# Antibody recognition of the ModC Mop domain

The target is the Mop domain of the molybdenum import ATP-binding protein ModC from Mesorhizobium japonicum.

Target (residues cited without a prefix): GLSALNILPGTIVAISPGEGPAVEVGIDCNGATVLARITEQSRQALELRLGGNVFAVVKTVSFDRAN

Starting antibody Fv (heavy chain H: and light chain L:, each numbered sequentially): VH: QVQLQQSGPRLVRPSQTLSLTCAISGDSISKSSVAWSWIRQSPSRGLEWLGRTSFEVKPRNDYAVSVKSRITVNPDTSRNQFTLQLNSVTPEDTALYYCARELYKGRSGFFDYWGQGTLVTVSS VL: QSALTQPASVSGSPGQSITISCTGTSSDIGGRNGVSWYQQHPDKAPKVLLYDDSKRPSGVSSRFSGSKSGNTASLTISGLQAEDQADYHCSSLDSNYNQVFGGGTKLTVL

Folding the sequences together gives this model.
Amino acid sequence: GLSALNILPGTIVAISPGEGPAVEVGIDCNGATVLARITEQSRQALELRLGGNVFAVVKTVSFDRAN
Amino acid sequence: QVQLQQSGPRLVRPSQTLSLTCAISGDSISKSSVAWSWIRQSPSRGLEWLGRTSFEVKPRNDYAVSVKSRITVNPDTSRNQFTLQLNSVTPEDTALYYCARELYKGRSGFFDYWGQGTLVTVSS
Amino acid sequence: QSALTQPASVSGSPGQSITISCTGTSSDIGGRNGVSWYQQHPDKAPKVLLYDDSKRPSGVSSRFSGSKSGNTASLTISGLQAEDQADYHCSSLDSNYNQVFGGGTKLTVL
Repeated sequence: GLSALNILPGTIVAISPGEGPAVEVGIDCNGATVLARITEQSRQALELRLGGNVFAVVKTVSFDRAN
Repeated sequence: QVQLQQSGPRLVRPSQTLSLTCAISGDSISKSSVAWSWIRQSPSRGLEWLGRTSFEVKPRNDYAVSVKSRITVNPDTSRNQFTLQLNSVTPEDTALYYCARELYKGRSGFFDYWGQGTLVTVSS
Repeated sequence: QSALTQPASVSGSPGQSITISCTGTSSDIGGRNGVSWYQQHPDKAPKVLLYDDSKRPSGVSSRFSGSKSGNTASLTISGLQAEDQADYHCSSLDSNYNQVFGGGTKLTVL
């Protein structure tokens, strides 16, 4: 399950069509690449493009961090 | 290994259209993390970015304000190449023209591979 | 157009360190976009030295380092060598995603 939401500043470094209405977006968050899938409608409304500065909202999954 | 090979005429008369081609080998023009740009260089203006094409979800073009009314950058996926057309040239368009790959990484778009350069003279 | 300001020339002796500045505005260097630096030897295309202010592509010597503060970026070349004699250009995306370049700096190694 998901334990937290993280908001990371990032920059769009890859963008390509996915299946159907989907768009695949690669976001560089301080050296780490976050992959996001959104709709083309959302991409247009948010004006997302290569080089665009964004905040990525990611869910943190922790299964093995009992220590 | 990525290589960019330029071709096109080196002498163009004023009022004509300057046309250059950049052929890409070792990469795809539709790669999702890159755009493909034209840049020129002259003693009076230094390096000057002219425009780019990219295949984000669909072809996208961006052009420098200084040339926006005269420039077209056309991708050709079947030949894996892209062209520069600059209309209504004057002697001020005399420059060394480069094509370049614009890679997006970190917070930057930067030019990691360049063509060999084409010196275009605009003269009667 | 030179949207970014660089000194026209700098010089140094072998073994010294030199710094080249690149100053823009809040709409380019002063924004969130990283600065890139290029080395250009005579009759050759520019070669990228740094991107994202300070990151080196594979194959670029650690003698090249970069920083940015406010609207000013800096390229530092340590252990200056004869081969470093070249033109150096900075660039950044502006707020409209146009690439803007500095006017270039000629480095002479004396």

All structures and changes in binding described here are predicted, not measured.

## Step 1. H:R52Y and L:R32S

Following H:R52Y and L:R32S, predicted affinity falls far below that of the starting design. In CDR-L1, L:R32 hydrogen-bonds to the G10 backbone and rests against N53, while H:R52 in CDR-H2 lies near the similarly charged R49. The variant has no reliable pose. Serine's short reach may cost more than any relief of repulsion gains, but the two effects cannot be separated. The starting design remains the current lead.

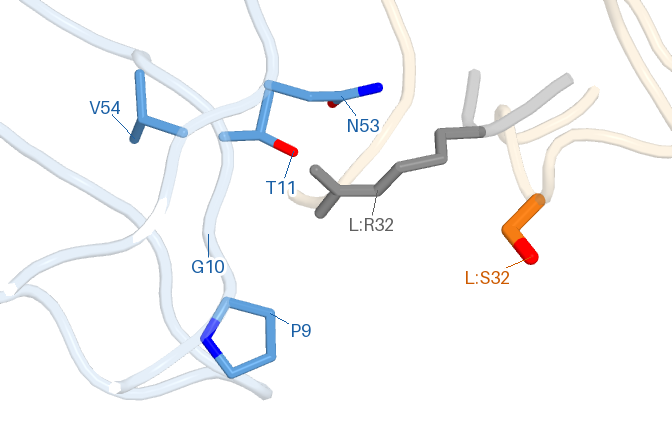
L:R32S with P9, G10, T11, N53 and V54, showing the old side chain in gray, the new one in orange and target residues in blue. Throughout, dashed lines are the polar contacts of just the one model drawn; some don't hold up in repeat predictions, and the text doesn't count them.

## Step 2. H:K58R and L:N33R

Together, H:K58R and L:N33R improve predicted binding. In CDR-H2, H:K58 only grazes Q44, whereas arginine forms a salt bridge with E40 on the target's helix, despite the nearby positive R43. In CDR-L1, L:R33 trades asparagine's hydrogen bond to N53 for one to the G51 backbone.

The neighbours adjust: the L:G31 backbone now bonds to N53, L:R32 shifts its backbone partner from G10 to P9, and H:G106 loses its bond to D28. Arginine's reach and hydrogen-bond donors plausibly suit both sites, though neither substitution can be credited alone. Both enter the current lead.

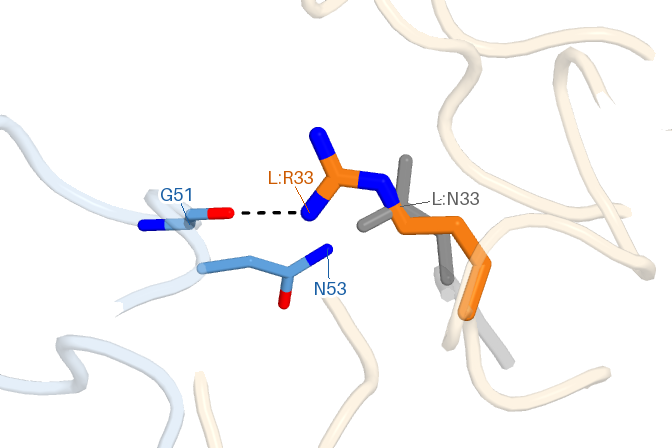
L:N33R with target residues G51 and N53.

## Step 3. H:E56M

Against the current lead, H:E56M is predicted to lose on binding by a wide margin. This CDR-H2 glutamate lies against I15, R49 and L50 and hydrogen-bonds to the L50 backbone. With methionine, the antibody cannot be placed with confidence. Methionine offers similar length but no carboxylate, which suggests that the site needs polar recognition as well as packing.

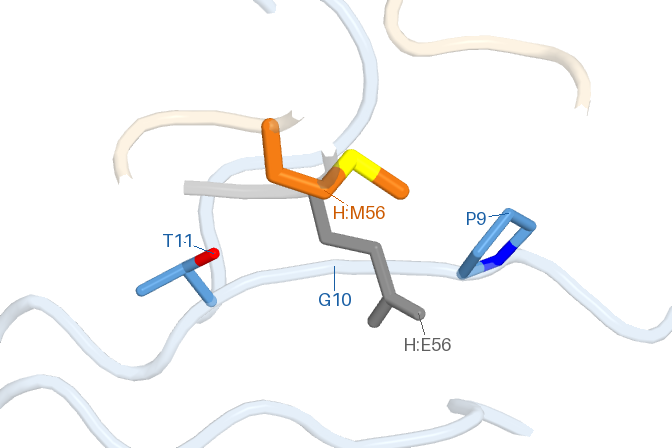
H:E56M with P9, G10 and T11, the old binder overlaid on the new pose.

## Step 4. H:F55L and L:R32M

Once H:F55L and L:R32M are introduced, the antibody is modelled as a much weaker binder. Neither residue at H:55 makes a persistent contact. L:R32, however, hydrogen-bonds to T11 and the P9 backbone while lying across P9, G10 and N53. Methionine cannot donate such bonds and instead meets V13 and D28 in a different pose. The lost arginine is the more evident explanation, although H:F55 could matter indirectly.

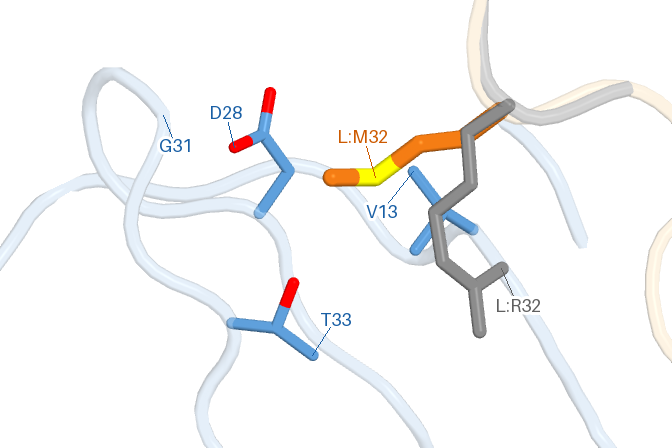
L:R32M with V13, D28, G31 and T33, the old binder overlaid on the new pose.

## Step 5. H:R60E

Benchmarked against the current lead, the H:R60E variant ranks about equally for predicted binding. H:R60 in CDR-H2 leans on R49, close to the positive charges of both R43 and R49. Glutamate keeps the packing and forms a salt bridge with R43, while H:E56 gains bridges to both arginines. The contacts do not explain why this better charge match brings no gain; the cost of desolvating the charges may offset it. The substitution is not kept.

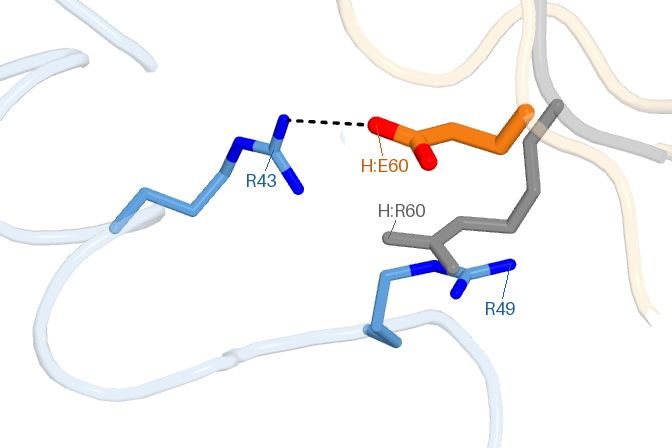
H:R60E with target residues R43 and R49.

## Step 6. H:S32F and H:Y104I

The combined H:S32F and H:Y104I change severely hurts predicted binding. The small H:S32 of CDR-H1 sits against S16, and H:Y104 of CDR-H3 covers V13, L50 and G51. No dependable pose emerges for the variant. Phenylalanine may crowd the target strand, and branched isoleucine may be a poor replacement for a flat ring; either could account for the loss.

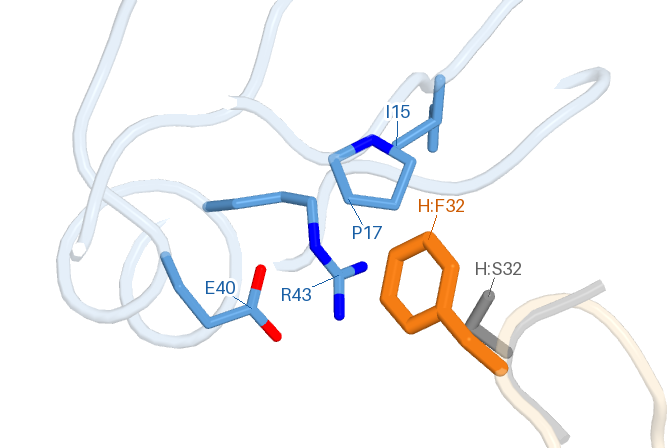
H:S32F with I15, P17, E40 and R43, the old binder overlaid on the new pose.

## Step 7. H:V34Y and L:Y97D

Following H:V34Y and L:Y97D, computed affinity decreases sharply relative to the current lead. Position H:34 only brushes L50 with either side chain. In CDR-L3, L:Y97 spreads over R49, G51 and G52, whereas aspartate stays against R49 and forms a salt bridge with it but leaves the glycines. Glycines expose backbone on which a ring can lie, so the lost cover may outweigh the new ion pair. The added bulk at H:34 may also contribute.

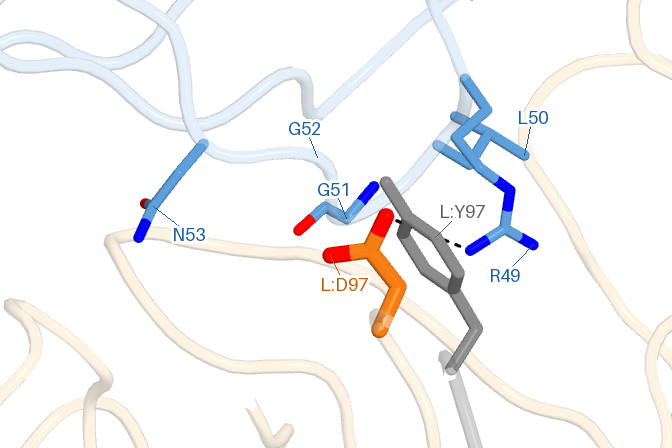
L:Y97D with R49, L50, G51, G52 and N53.

## Step 8. H:S33V and H:R58H

Together, H:S33V and H:R58H greatly weaken predicted binding. In the current lead, H:S33 of CDR-H1 contacts A14 and H:R58 pairs with E40; the variant's placement is uncertain. Histidine, shorter and mostly uncharged, is unlikely to sustain the salt bridge, and branched valine may fit poorly beside A14.

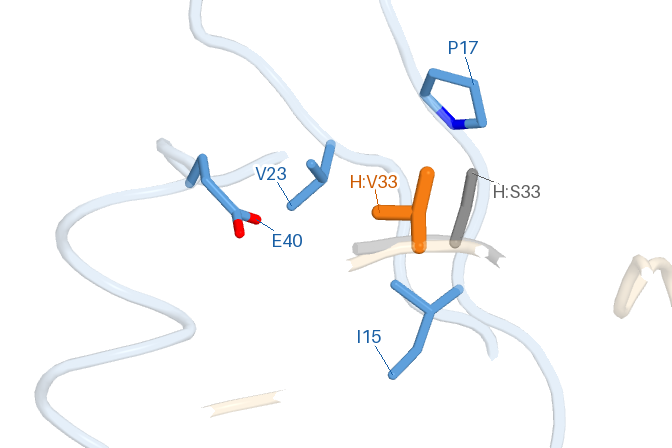
H:S33V with I15, P17, V23 and E40, the old binder overlaid on the new pose.

## Step 9. L:R33H

Against the current lead, L:R33H is expected to lose heavily on binding. The arginine hydrogen-bonds to the G51 backbone, and replacing it alone leaves no reliable pose. Since the original asparagine supports a complex through N53, positive charge does not seem essential here. More probably, the rigid imidazole is badly placed to bond with either partner.

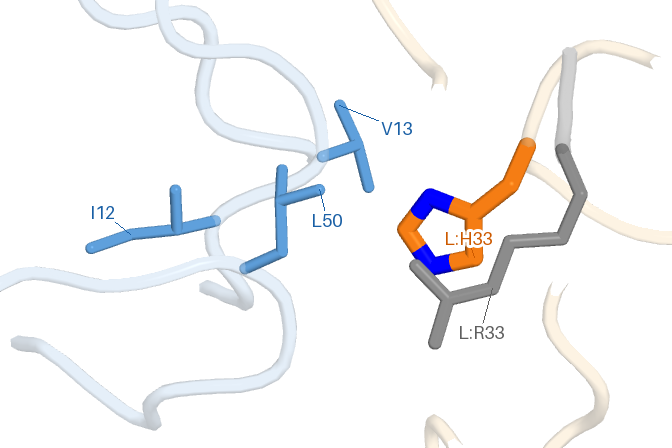
L:R33H with I12, V13 and L50, the old binder overlaid on the new pose.

## Step 10. H:S54A and H:R60D

Once H:S54A and H:R60D are introduced into CDR-H2, the antibody is predicted to become a weaker binder. Alanine brushes L50, where serine has no lasting contact, and aspartate turns the like-charge approaches to R43 and R49 into salt bridges. Elsewhere, H:V57 gains P17 and H:R107 bonds to N30, but H:S32 leaves S16, H:E56 no longer rests on R49, and L:R32 loses its bond to P9. These losses may outweigh the gains. As in step 5, an acid at H:60 pairs with the target without the variant improving.

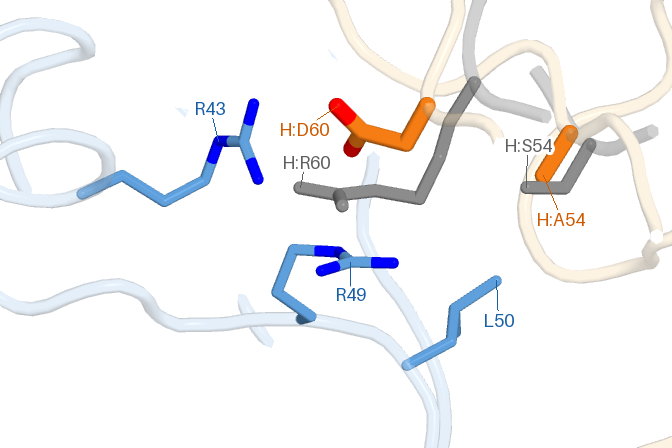
H:R60D and H:S54A with R43, R49 and L50.

## Step 11. H:Y104F and L:R33H

Benchmarked against the current lead, the variant with H:Y104F and L:R33H ranks far lower for predicted binding. Phenylalanine retains L50 and G51 but loses V13. Histidine merely skims G51 and N53, without arginine's hydrogen bond, and the bonds from L:G31 to N53 and L:R32 to P9 also disappear. CDR-H3 gains contacts with T11 and N53. Because L:R33H alone produces a large loss, the cost of removing the tyrosine hydroxyl remains unknown.

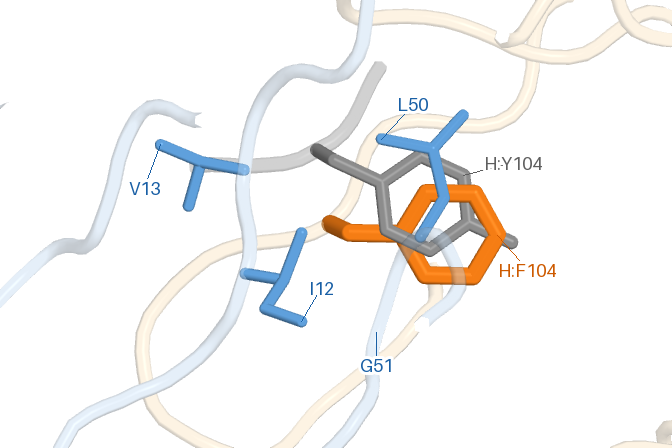
H:Y104F with I12, V13, L50 and G51.

## Step 12. H:K105F

The H:K105F change badly hurts modelled binding. This CDR-H3 lysine makes only glancing contact with V13, yet the phenylalanine variant has no well-defined pose. So slight a contact does not explain the result. A bulky ring next to H:Y104 might alter the loop's shape.

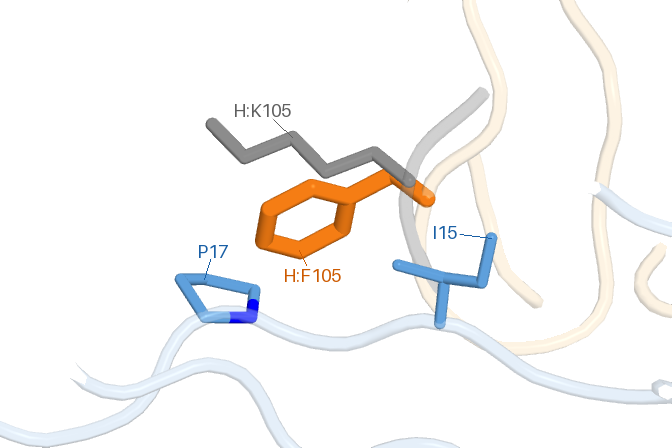
H:K105F with I15 and P17, the old binder overlaid on the new pose.

## Step 13. H:V57K and H:Y104E

Following H:V57K and H:Y104E, predicted affinity drops steeply from that of the current lead. H:V57 normally fits against V23 and E40, and H:Y104 against V13, L50 and G51. The variant adopts another pose, with lysine at E47 and glutamate bonding to R49 and the L50 backbone. Both substitutions put charge on partly hydrophobic surface, which probably disfavors the original arrangement.

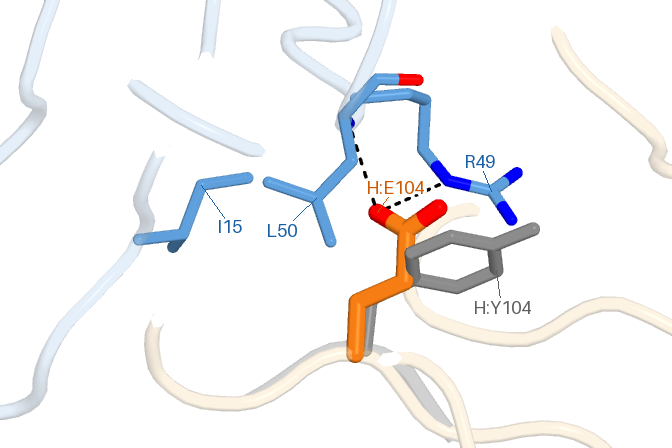
H:Y104E with I15, R49 and L50, the old binder overlaid on the new pose.

## Step 14. H:S33N and H:S54A

Together, H:S33N and H:S54A improve computed binding. Asparagine lies against A14 as serine does, alanine adds a faint touch on L50, and H:S32 loses its contact with S16. These small differences do not account for the gain. H:S54A also appears in the weaker variant of step 10, and neither substitution is tested alone, so the credit belongs to the pair. Both join the current lead.

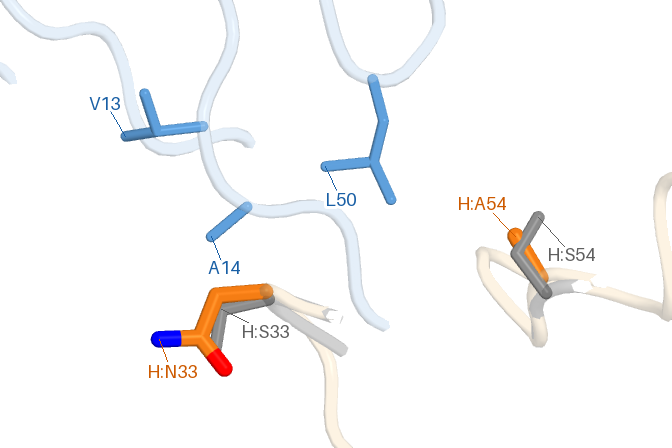
H:S33N and H:S54A with V13, A14 and L50.

## Step 15. H:P59W

Against the current lead, H:P59W is predicted to win narrowly on binding. Neither proline nor tryptophan at this CDR-H2 position holds a steady contact with the target. Nearby, however, H:F55 settles onto P17, H:E56 gains a backbone hydrogen bond with R43, and H:S32 returns to S16. The effect appears indirect, perhaps because removing proline's backbone constraint lets the loop adjust. The substitution is carried forward.

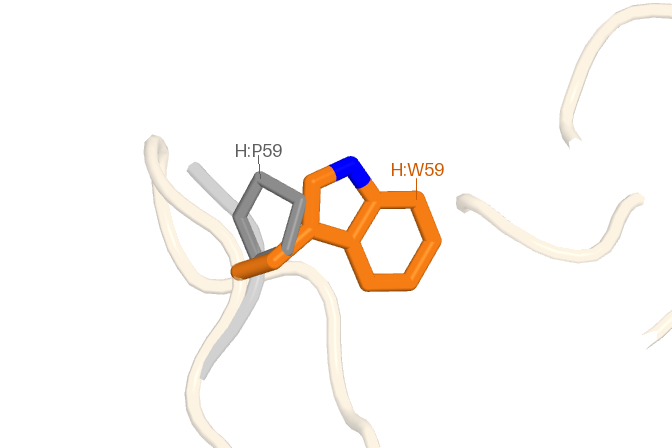
H:P59W, with no target residue near enough to be drawn.

## Step 16. H:E56W and H:Y104A

Once H:E56W and H:Y104A are introduced, the antibody is expected to bind far more weakly. In the current lead, H:E56 forms a salt bridge with R43 in addition to its contacts at I15, R49 and L50. Tryptophan replaces that carboxylate with bulk, while alanine removes the ring covering V13, L50 and G51. No trustworthy pose remains. This agrees with the earlier losses involving both positions, without separating their contributions.

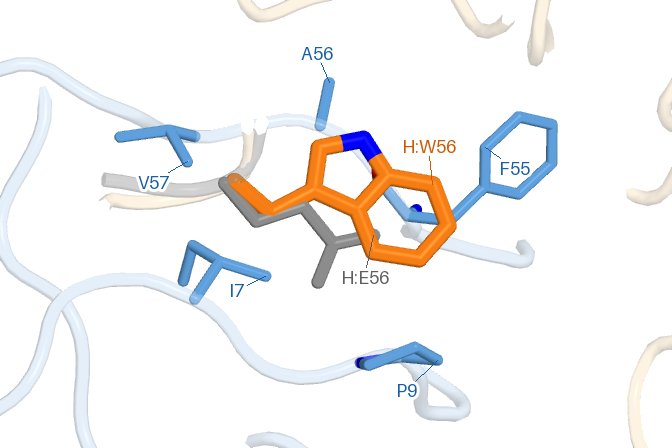
H:E56W with target residues I7, P9, F55, A56 and V57, the old binder overlaid on the new pose.

## Step 17. H:N33Y

Benchmarked against the current lead, the H:N33Y variant ranks much lower for predicted binding. Asparagine rests on A14, whereas tyrosine, in a changed pose, contacts I15 and P17 and hydrogen-bonds to E40 and R43. The ring is probably too large for the original site, so its new contacts come at the expense of the wider interface. The substitution is not kept.

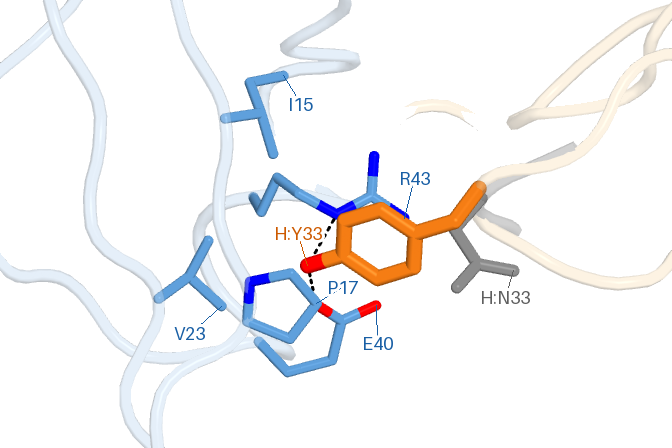
H:N33Y with I15, P17, V23, E40 and R43, the old binder overlaid on the new pose.

## The resulting design

The best design overall is that of step 15, carrying H:S33N, H:S54A, H:K58R, H:P59W and L:N33R. Its interface is modelled with confidence, and its predicted binding is far better than that of the start.

Final sequences: VH: QVQLQQSGPRLVRPSQTLSLTCAISGDSISKSNVAWSWIRQSPSRGLEWLGRTAFEVRWRNDYAVSVKSRITVNPDTSRNQFTLQLNSVTPEDTALYYCARELYKGRSGFFDYWGQGTLVTVSS VL: QSALTQPASVSGSPGQSITISCTGTSSDIGGRRGVSWYQQHPDKAPKVLLYDDSKRPSGVSSRFSGSKSGNTASLTISGLQAEDQADYHCSSLDSNYNQVFGGGTKLTVL

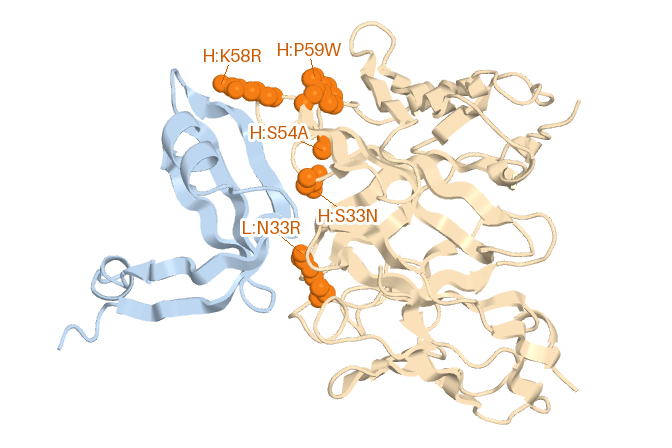
The final complex, with the target in pale blue, the binder in pale orange and the side chains that differ from the start as orange spheres.

## What this target wants from a binder

The predictions favor aromatic cover around the target's R49 to G52 segment, with H:Y104 over V13, L50 and G51 and L:Y97 over R49, G51 and G52, although the evidence for both comes from paired substitutions. They also favor side chains that hydrogen-bond to this segment's backbone: glutamate at H:56 for L50 and arginine at L:33 for G51, each supported by a single substitution.

Around this centre, the favored design places L:R32 along P9 to T11, pairs H:R58 with E40 and H:D62 with R49, and sets nonpolar H:V57 against P17 and V23. Small polar residues at H:32 and H:33 suit the strand from A14 to S16, and tryptophan at H:59 adds a slight, apparently indirect benefit.

The predictions disfavor methionine at H:56, histidine at L:33, bulky rings at H:33 and H:105, and variants that exchange broad packing for charge. An acid at H:60 shows no advantage, despite the target arginines beside it. On this surface, a new salt bridge appears to be worth less than preserving the packing and backbone hydrogen bonds that hold the pose.